A binder that lies across exposed β-strands has to cover small nonpolar side chains while accommodating the charged and polar groups between them. This site on aldose 1-epimerase from Lactobacillales posed that problem, with valines and leucines set among glutamates, glutamines and an arginine. All structures and binding effects described here came from computation rather than experiment.

Target sequence: MSKLMIENERLQVQILTKGAELTNIQSKIDTTEFLWQADPKYWSRHAPILFPIVGKLKNDQYQYQGKTYEMSQHGFARDMEFSVVLQESDKVRLALQYTKETLVKYPFKFLLEVEYCLQEDCLVTRYFVTNLSETVEMWFSVGAHPGFNVPIDRNAAFEDYTLELSPATQRKFIPVTQEVLLQTDQATQTEKSSFSLSRDLFKKGVLIFETPEKTQITLKSARSQKQIIMEYQTLPHLGIWSTYPAEAPFVCIEPWNGLADSFDASGLLEEKKGINRLEPQEVFTTEYCTTFLTGGK

The starting design, a 72-residue minibinder with two helices at the interface: GLSIRQYRRIARRIRAALKIAHFLYEQAKRRGAPKELVNALRNIIAMLVSMLRDTQKALREAEAEERRRNGS

Backbone model:
């Protein structure tokens, strides 16, 4: 396991080869650390990459072509060693390819690539999923799970922050069970796009929204000039999470191509809500970018 | 086995080949090249990634053995 660094004039970013996981996103202007630092008292990850599933499966398993496979929440990629395929000063690409061991849990010949690229004060994160089979289609999910410090600086408290979704439009909201499965039968449409942060916001677990169109999420406070702005177009689901009742000083903003199982899921992989199908030899791509503002410059 | 220096050289060469392969893949996609060529370039990338993984694993094992011998 190695730690990599990319940087430009505005940002310095560090990545672990295990899981291709971001560990630091620091301003070079004022040394602000934007990324959650994995205090095990609250949550011992920073920004895991979720593959080949997002969220939890009913009974921690799925069925495919008459066989049952075990798979724990968020899949296995976040715990595996990635190869560094490209390293430049402001850009890195990492790859994870199937092995005999992964085929036991997930019988698909995948290549997962993750690219981090700095552009001014923006970090661009790209996922590439390749189906290496010549004949068999592949079923997968991929998602991001970055935690951001809240407060971002000492001028504000957690409750001084607002999380704004743009555009201001009606969105589908899907509540979760205690086991963090989707209560799809209780989904609602909401016009609320601005959320004052509080612990009670997370009392019933992760907030899940459908985001089928271009979406921007802004984390900001009137008491601070520091902001985080996430944008994407091709990630149709959004999770927003922090601890409850624990008062962890972070919020996760989680764009996904995939969803947890619904409470009434059949367990059949091909029927799973939000699952992506990838034809033999094809490549799925998606990206999101996150801008880190330090207050005026 | 090979030395740490030799593994590092092999890894650097595989990464150089990957940079070229990724470039050719993107150009082929942009120009609307036949699907067969695009697929071949992806399979070459996958082969190089597999070779790099095996090389980097061997390098990590060699470096760990060096550290054990040196008491670091």
């Amino acid at each position: 396991m190695s730690k990599l660094m990319i940087e430009n004039e505005r940002l310095q970013v560090q990545i672990l080869t295990k899981g291709a996981e971001l560990t630091n996103i620091q301003s070079k202007i004022d040394t602000t650390e934007f990324l959650w630092q994995a205090d095990p008292k609250y949550w011992s990850r920073h920004a895991p990459i979720l593959f080949p599933i997002v969220g939890k499966l009913k009974n921690d398993q799925y069925q495919y072509q008459g066989k049952t496979y075990e798979m724990s929440q968020h899949g296995f990629a976040r715990d595996m060693e990635f190869s560094v395929v490209l390293q430049e000063s402001d850009k890195v690409r990492l790859a994870l390819q199937y092995t005999k061991e992964t085929l036991v849990k997930y019988p698909f010949k995948f290549l997962l690539e993750v690219e981090y690229c700095l552009q001014e004060d923006c970090l661009v994160t790209r996922y590439f999923v390749t189906n290496l089979s010549e004949t068999v289609e592949m079923w997968f999910s991929v998602g991001a799970h970055p935690g951001f410090n809240v407060p971002i600086d000492r001028n504000a408290a957690f409750e001084d922050y607002t999380l704004e979704l743009s555009p201001a439009t009606q969105r589908k909201f899907i509540p979760v069970t205690q086991e963090v499965l989707l209560q799809t039968d209780q989904a609602t449409q909401t016009e609320k796009s601005s959320f004052s942060l509080s612990r009670d916001l997370f009392k019933k677990g992760v907030l899940i929204f459908e985001t089928p169109e271009k979406t921007q999420i802004t984390l900001k406070s009137a008491r601070s000039q520091k902001q985080i702005i996430m944008e994407y177009q091709t990630l149709p689901h959004l999770g927003i999470w922090s601890t409850y009742p624990a008062e962890a000083p972070f919020v996760c903003i989680e764009p996904w191509n995939g969803l947890a199982d619904s409470f009434d899921a059949s367990g059949l992989l091909e029927e799973k809500k939000g699952i992506n199908r990838l034809e033999p030899q094809e490549v799925f791509t998606t990206e999101y970018c996150t801008t880190f503002l330090t207050g005026g410059k | 086995g090979l030395s740490i220096r030799q593994y590092r050289r092999i890894a650097r060469r595989i990464r150089a080949a990957l940079k070229i392969a990724h470039f050719l893949y993107e150009q082929a996609k942009r120009r609307g090249a036949p699907k067969e060529l695009v697929n071949a370039l992806r399979n070459i990338i996958a082969m190089l990634v597999s070779m790099l993984r095996d090389t980097q694993k061997a390098l990590r094992e060699a470096e760990a053995e060096e550290r054990r011998r040196n008491g670091s």

Each mutant was made from, and compared with, the reference, meaning the best design up to that point.

## Mutant 1: H22R, R42I, Q56F

Combining H22R, R42I and Q56F gave a much poorer predicted binder. In the reference, binder His22 and Arg42 both made polar contacts with target Glu113, and binder Gln56 rested against target Ser83. The mutant could not be placed reliably on the target. Losing both partners of Glu113 may have mattered, but no substitution was isolated.

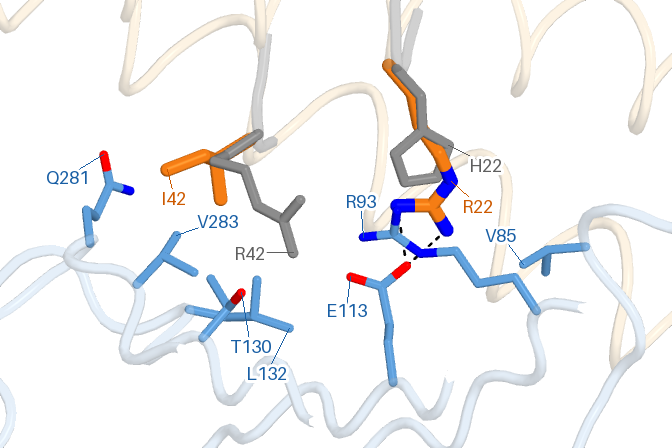
R42I and H22R near target Arg93, Glu113 and Thr130, with old side chains gray, new ones orange and target residues blue. Only one of the repeated predictions is pictured each time, with dashes for its possible hydrogen bonds; the description keeps to bonds found in a majority of the models.

## Mutant 2: V49H

V49H caused a large predicted loss. Binder Val49 had nestled against target Ala95 and Leu111, and with histidine no dependable complex emerged. The larger, polar ring probably suited this nonpolar patch poorly.

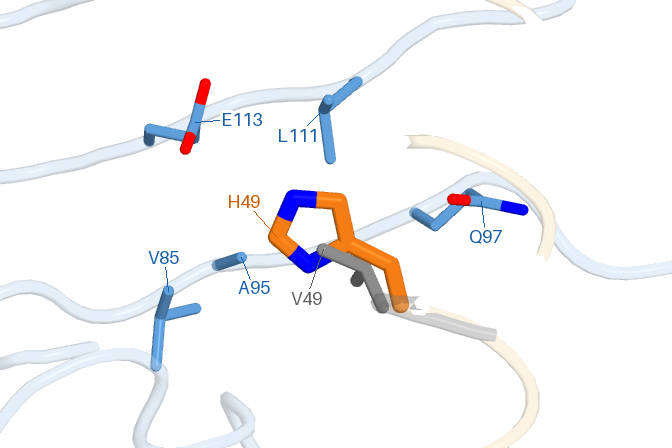
V49H beside target Ala95, Gln97 and Leu111.

## Mutant 3: L18E, Y25D, A46T

With L18E, Y25D and A46T, computed binding went down sharply. Binder Leu18 and Ala46 had lain against target Val85 and Leu132, respectively, while binder Tyr25 grazed target Val283. The mutant's position was uncertain. Placing carboxylates beside valines is a plausible cause, although the three effects could not be separated.

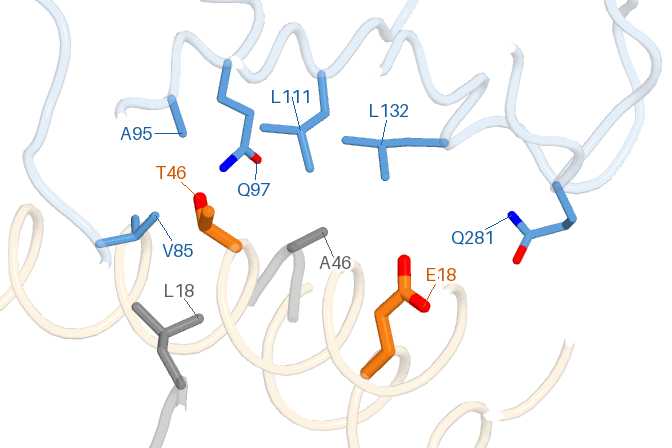
A46T and L18E with target Val85, Gln97 and Leu132.

## Mutant 4: Y25N

Predicted affinity was far lower with Y25N. Binder Tyr25 had only brushed target Val283, and asparagine made no persistent contact. So light a touch does not explain so large a loss; the ring may also have supported the binder's own fold.

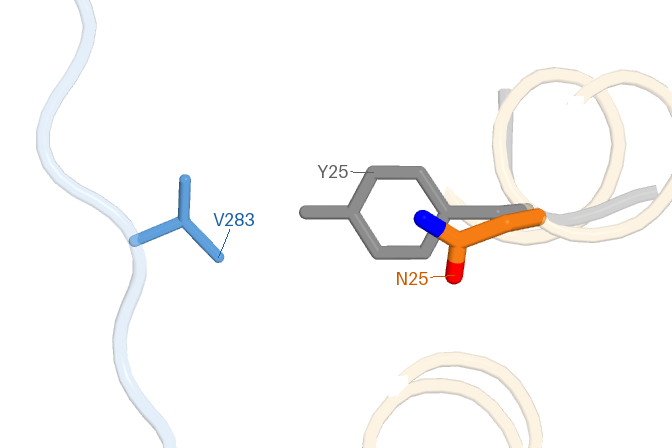
Y25N near target Val283.

## Mutant 5: R15Q

R15Q gave a predicted gain and was carried forward. Binder Arg15 had leaned on target Val85, whereas glutamine hydrogen-bonded to the backbone of target Val84. The shorter, neutral amide apparently matched the strand's available backbone group better.

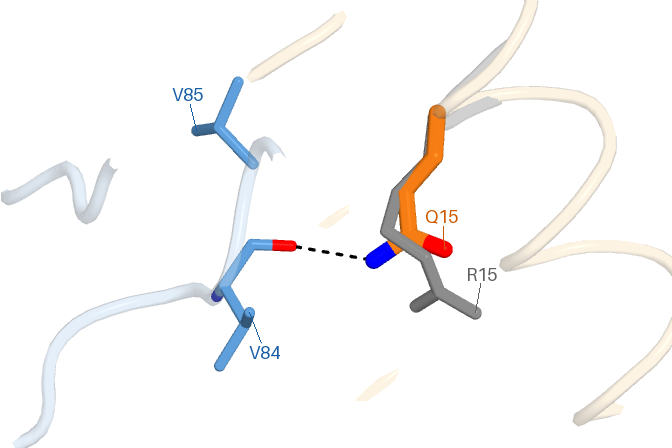
R15Q beside target Val84 and Val85.

## Mutant 6: K19T, H22E, Y25M

The mutant bearing K19T, H22E and Y25M was predicted to bind much more weakly. It had no trustworthy bound arrangement. The substitutions removed binder Lys19, which formed a salt bridge with target Glu88, binder His22, which lay against target Arg93, and the binder's Tyr25 ring. Given mutant 4, replacing the tyrosine might have been enough.

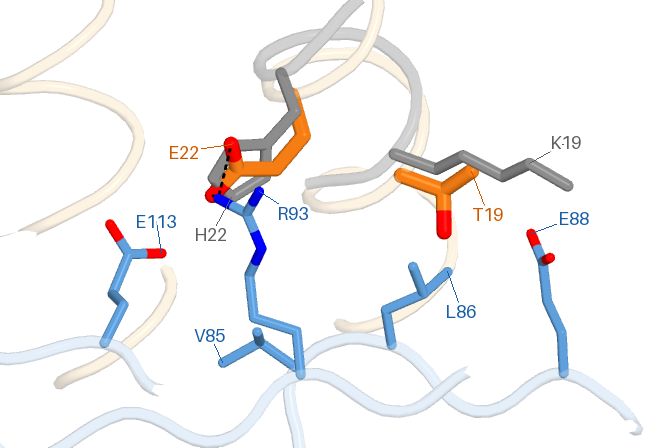
H22E and K19T with target Glu88, Arg93 and Glu113.

## Mutant 7: A46G

A46G made a poorer predicted binder. The contact between binder Ala46 and target Leu132 gave way to a hydrogen bond from the glycine backbone to target Gln97. That bond presumably did not repay the lost methyl packing and glycine's weaker preference for a helix.

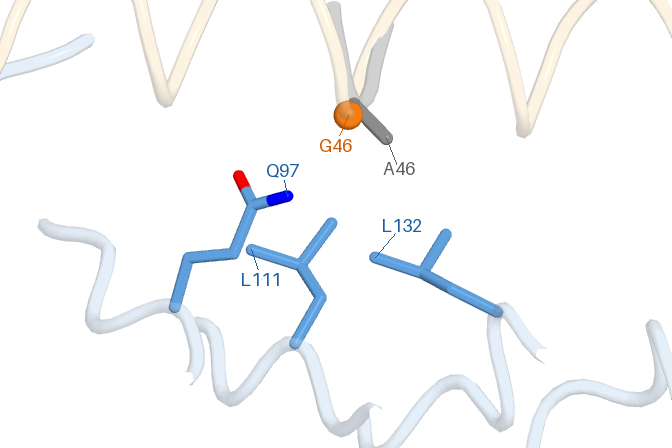
A46G among target Gln97, Leu111 and Leu132.

## Mutant 8: S50A

S50A left computed binding about the same, and the reference was retained. Serine and alanine each only skimmed target Gln97, suggesting that the hydroxyl contributed little.

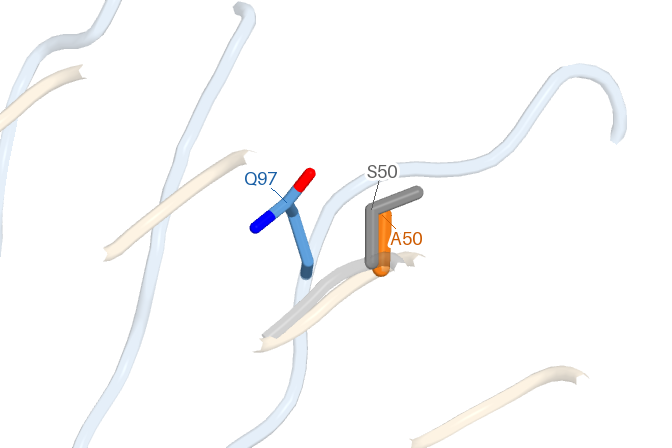
S50A next to target Gln97.

## Mutant 9: H22Y

The H22Y mutant was predicted to bind more tightly and became the reference. Binder His22 had rested on target Arg93. Tyrosine spread across target Val85, Leu86, Arg93 and Glu113 and hydrogen-bonded to that glutamate, although binder Arg42 lost its packing against target Thr130. A broad ring with a polar tip seems well matched to such a mixed surface.

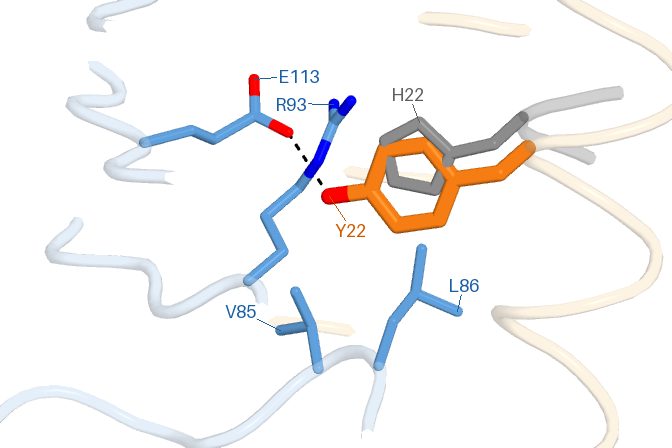
H22Y with target Val85, Leu86, Arg93 and Glu113.

## Mutant 10: A46G

Made in the reference that now carried Tyr22, A46G again brought a predicted loss. As before, packing against target Leu132 was exchanged for a backbone hydrogen bond to target Gln97. The tyrosine on the other helix evidently did not make that trade favorable.

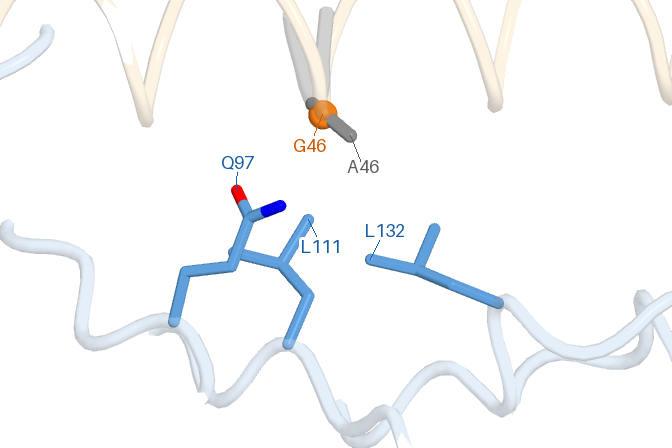
A46G beside target Gln97, Leu111 and Leu132.

## Mutant 11: Q15V, L18Y, A46Y

Together, Q15V, L18Y and A46Y lowered predicted affinity greatly. No reliable complex was obtained. Valine could not reproduce the hydrogen bond from binder Gln15 to target Val84, and the tyrosines may have been too bulky where binder Leu18 and Ala46 had met target Val85 and Leu132. Their separate costs remained unknown.

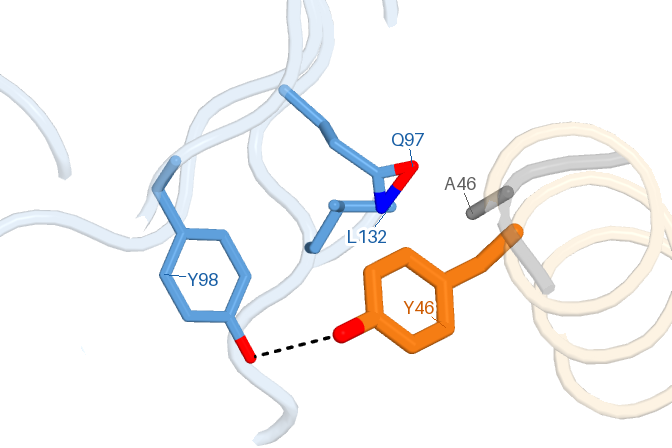
A46Y near target Gln97, Tyr98 and Leu132.

## Mutant 12: I4P

Predicted affinity was essentially unchanged by I4P, which was not kept. Neither residue made lasting contact with the target. Proline usually disrupts helices, but was probably tolerated this close to the start of helix 1.

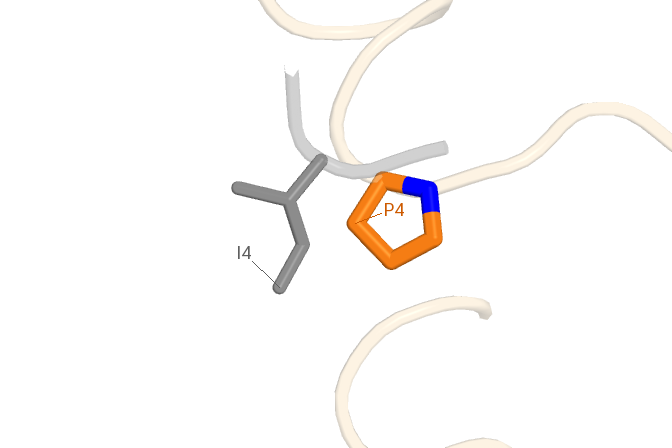
I4P, with no target residue close enough to be drawn.

## Mutant 13: R42V, A46G, S50A

R42V, A46G and S50A produced a better predicted binder, and all three were carried forward. Binder Arg42 had formed a salt bridge with target Glu113, hydrogen-bonded to Thr130 and touched Val283, but it also sat near the like charge of target Arg93. Valine instead lay against target Gln281, while the backbones of binder Gly46 and Ala50 both hydrogen-bonded to target Gln97.

Elsewhere, binder Lys19 gained a salt bridge with target Glu88, and binder Asn39 a hydrogen bond to target Gln281, while packing against target Leu86 and Ala95 was lost. Since A46G alone had been unfavorable and S50A neutral, either R42V outweighed the glycine's cost or the substitutions cooperated. Smaller side chains and less repulsion may have let helix 2 settle closer.

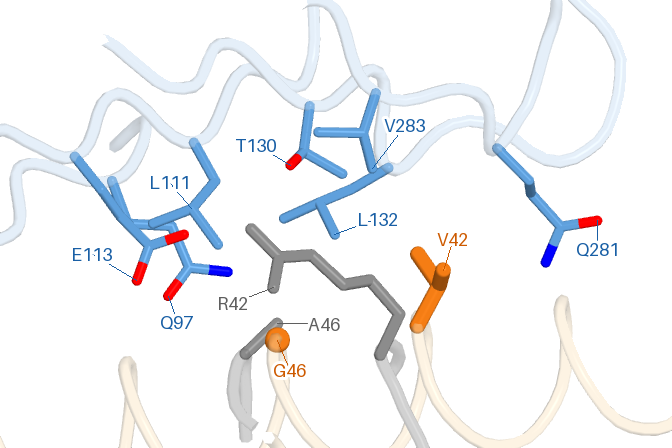
R42V and A46G with target Gln97, Glu113, Leu132 and Gln281.

## Mutant 14: N43M

Computed binding held roughly level with N43M, so the reference stood. Binder Asn43 had hydrogen-bonded to target Gln281, whereas methionine packed against that residue and target Leu132. The two kinds of contact appeared to be of similar value.

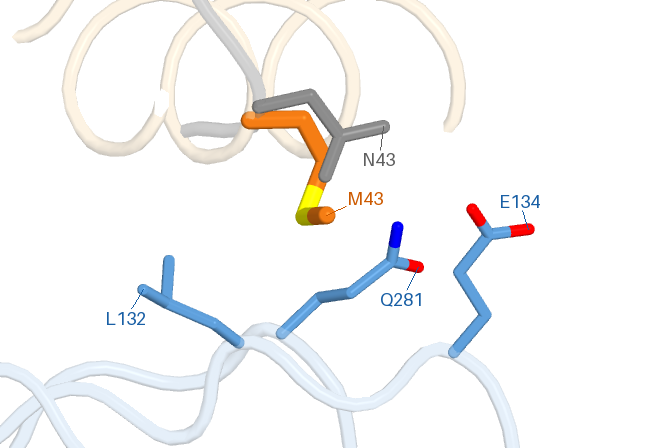
N43M near target Leu132, Glu134 and Gln281.

## Mutant 15: Q56E

Q56E brought no clear predicted gain or loss and was not adopted. Like glutamine, glutamate touched target Ser83 and hydrogen-bonded to the backbone of target Val84, and it added a hydrogen bond to the serine. This may have been offset by lost contacts between binder Arg60 and target Glu81, and between binder Ala50 and target Gln97.

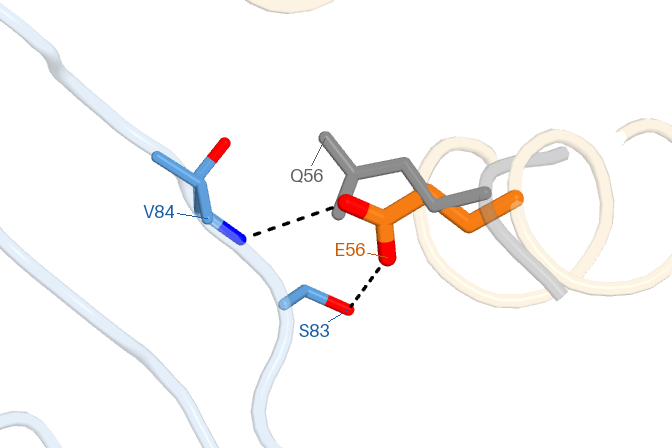
Q56E beside target Ser83 and Val84.

## Mutant 16: K19R

The K19R mutant was predicted to bind about as tightly as the reference, which was retained. The salt bridge from binder Lys19 to target Glu88 was replaced by arginine packing against target Leu86, apparently an even exchange.

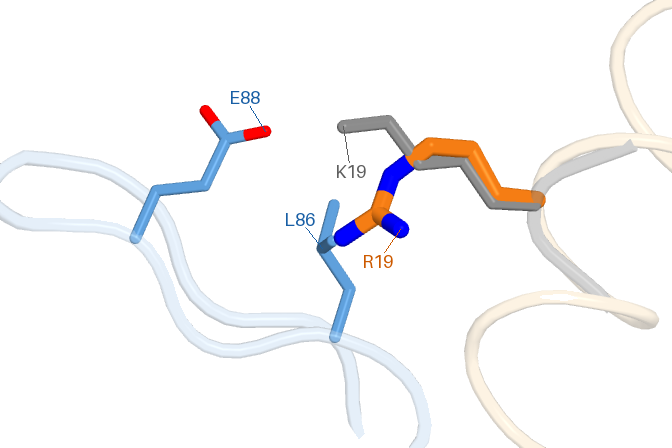
K19R with target Leu86 and Glu88.

## What the predictions favor

The best design was mutant 13, which carried R15Q, H22Y, R42V, A46G and S50A. It was a far better predicted binder than the starting design, and its interface was modelled with confidence.

Final sequence: GLSIRQYRRIARRIQAALKIAYFLYEQAKRRGAPKELVNALVNIIGMLVAMLRDTQKALREAEAEERRRNGS

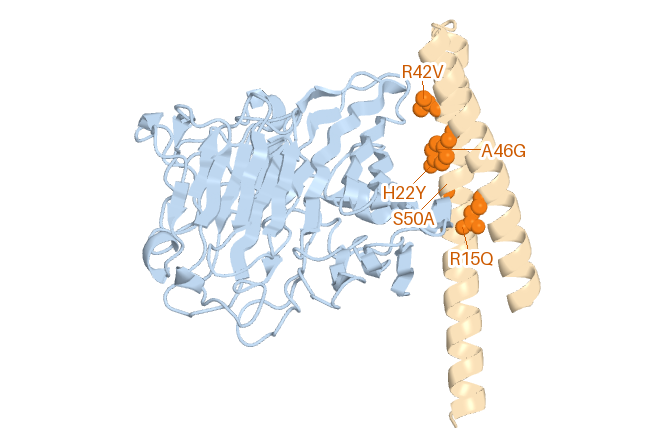
The whole final complex, with the target pale blue, the binder pale orange and side chains that differ from the start as orange spheres.

On binder helix 1, the predictions favor glutamine at position 15 to reach the backbone of target Val84, and tyrosine at 22 to cover target Val85 and Arg93 while bonding to Glu113. They support keeping Tyr25 and, less directly, the nonpolar Leu18. Either lysine or arginine serves at 19.

On helix 2, they favor a compact nonpolar residue at 49, facing target Leu111, and the set of Val42, Gly46 and Ala50, with which the binder backbone bonds to target Gln97. Around these, binder Lys35 and Arg60 pair with target Glu282 and Glu81, binder Asn39 bonds to target Gln281, and binder Arg53 to the backbone of target Tyr98, though none of these four was varied. Position 43 accepts asparagine or methionine, and 56 glutamine or glutamate.

The predictions disfavor histidine at binder position 49, asparagine at 25, and glycine at 46 on its own. Acidic residues at 18, 22 and 25 and bulky rings at 18 and 46 also warrant caution, although that evidence came only from combined substitutions.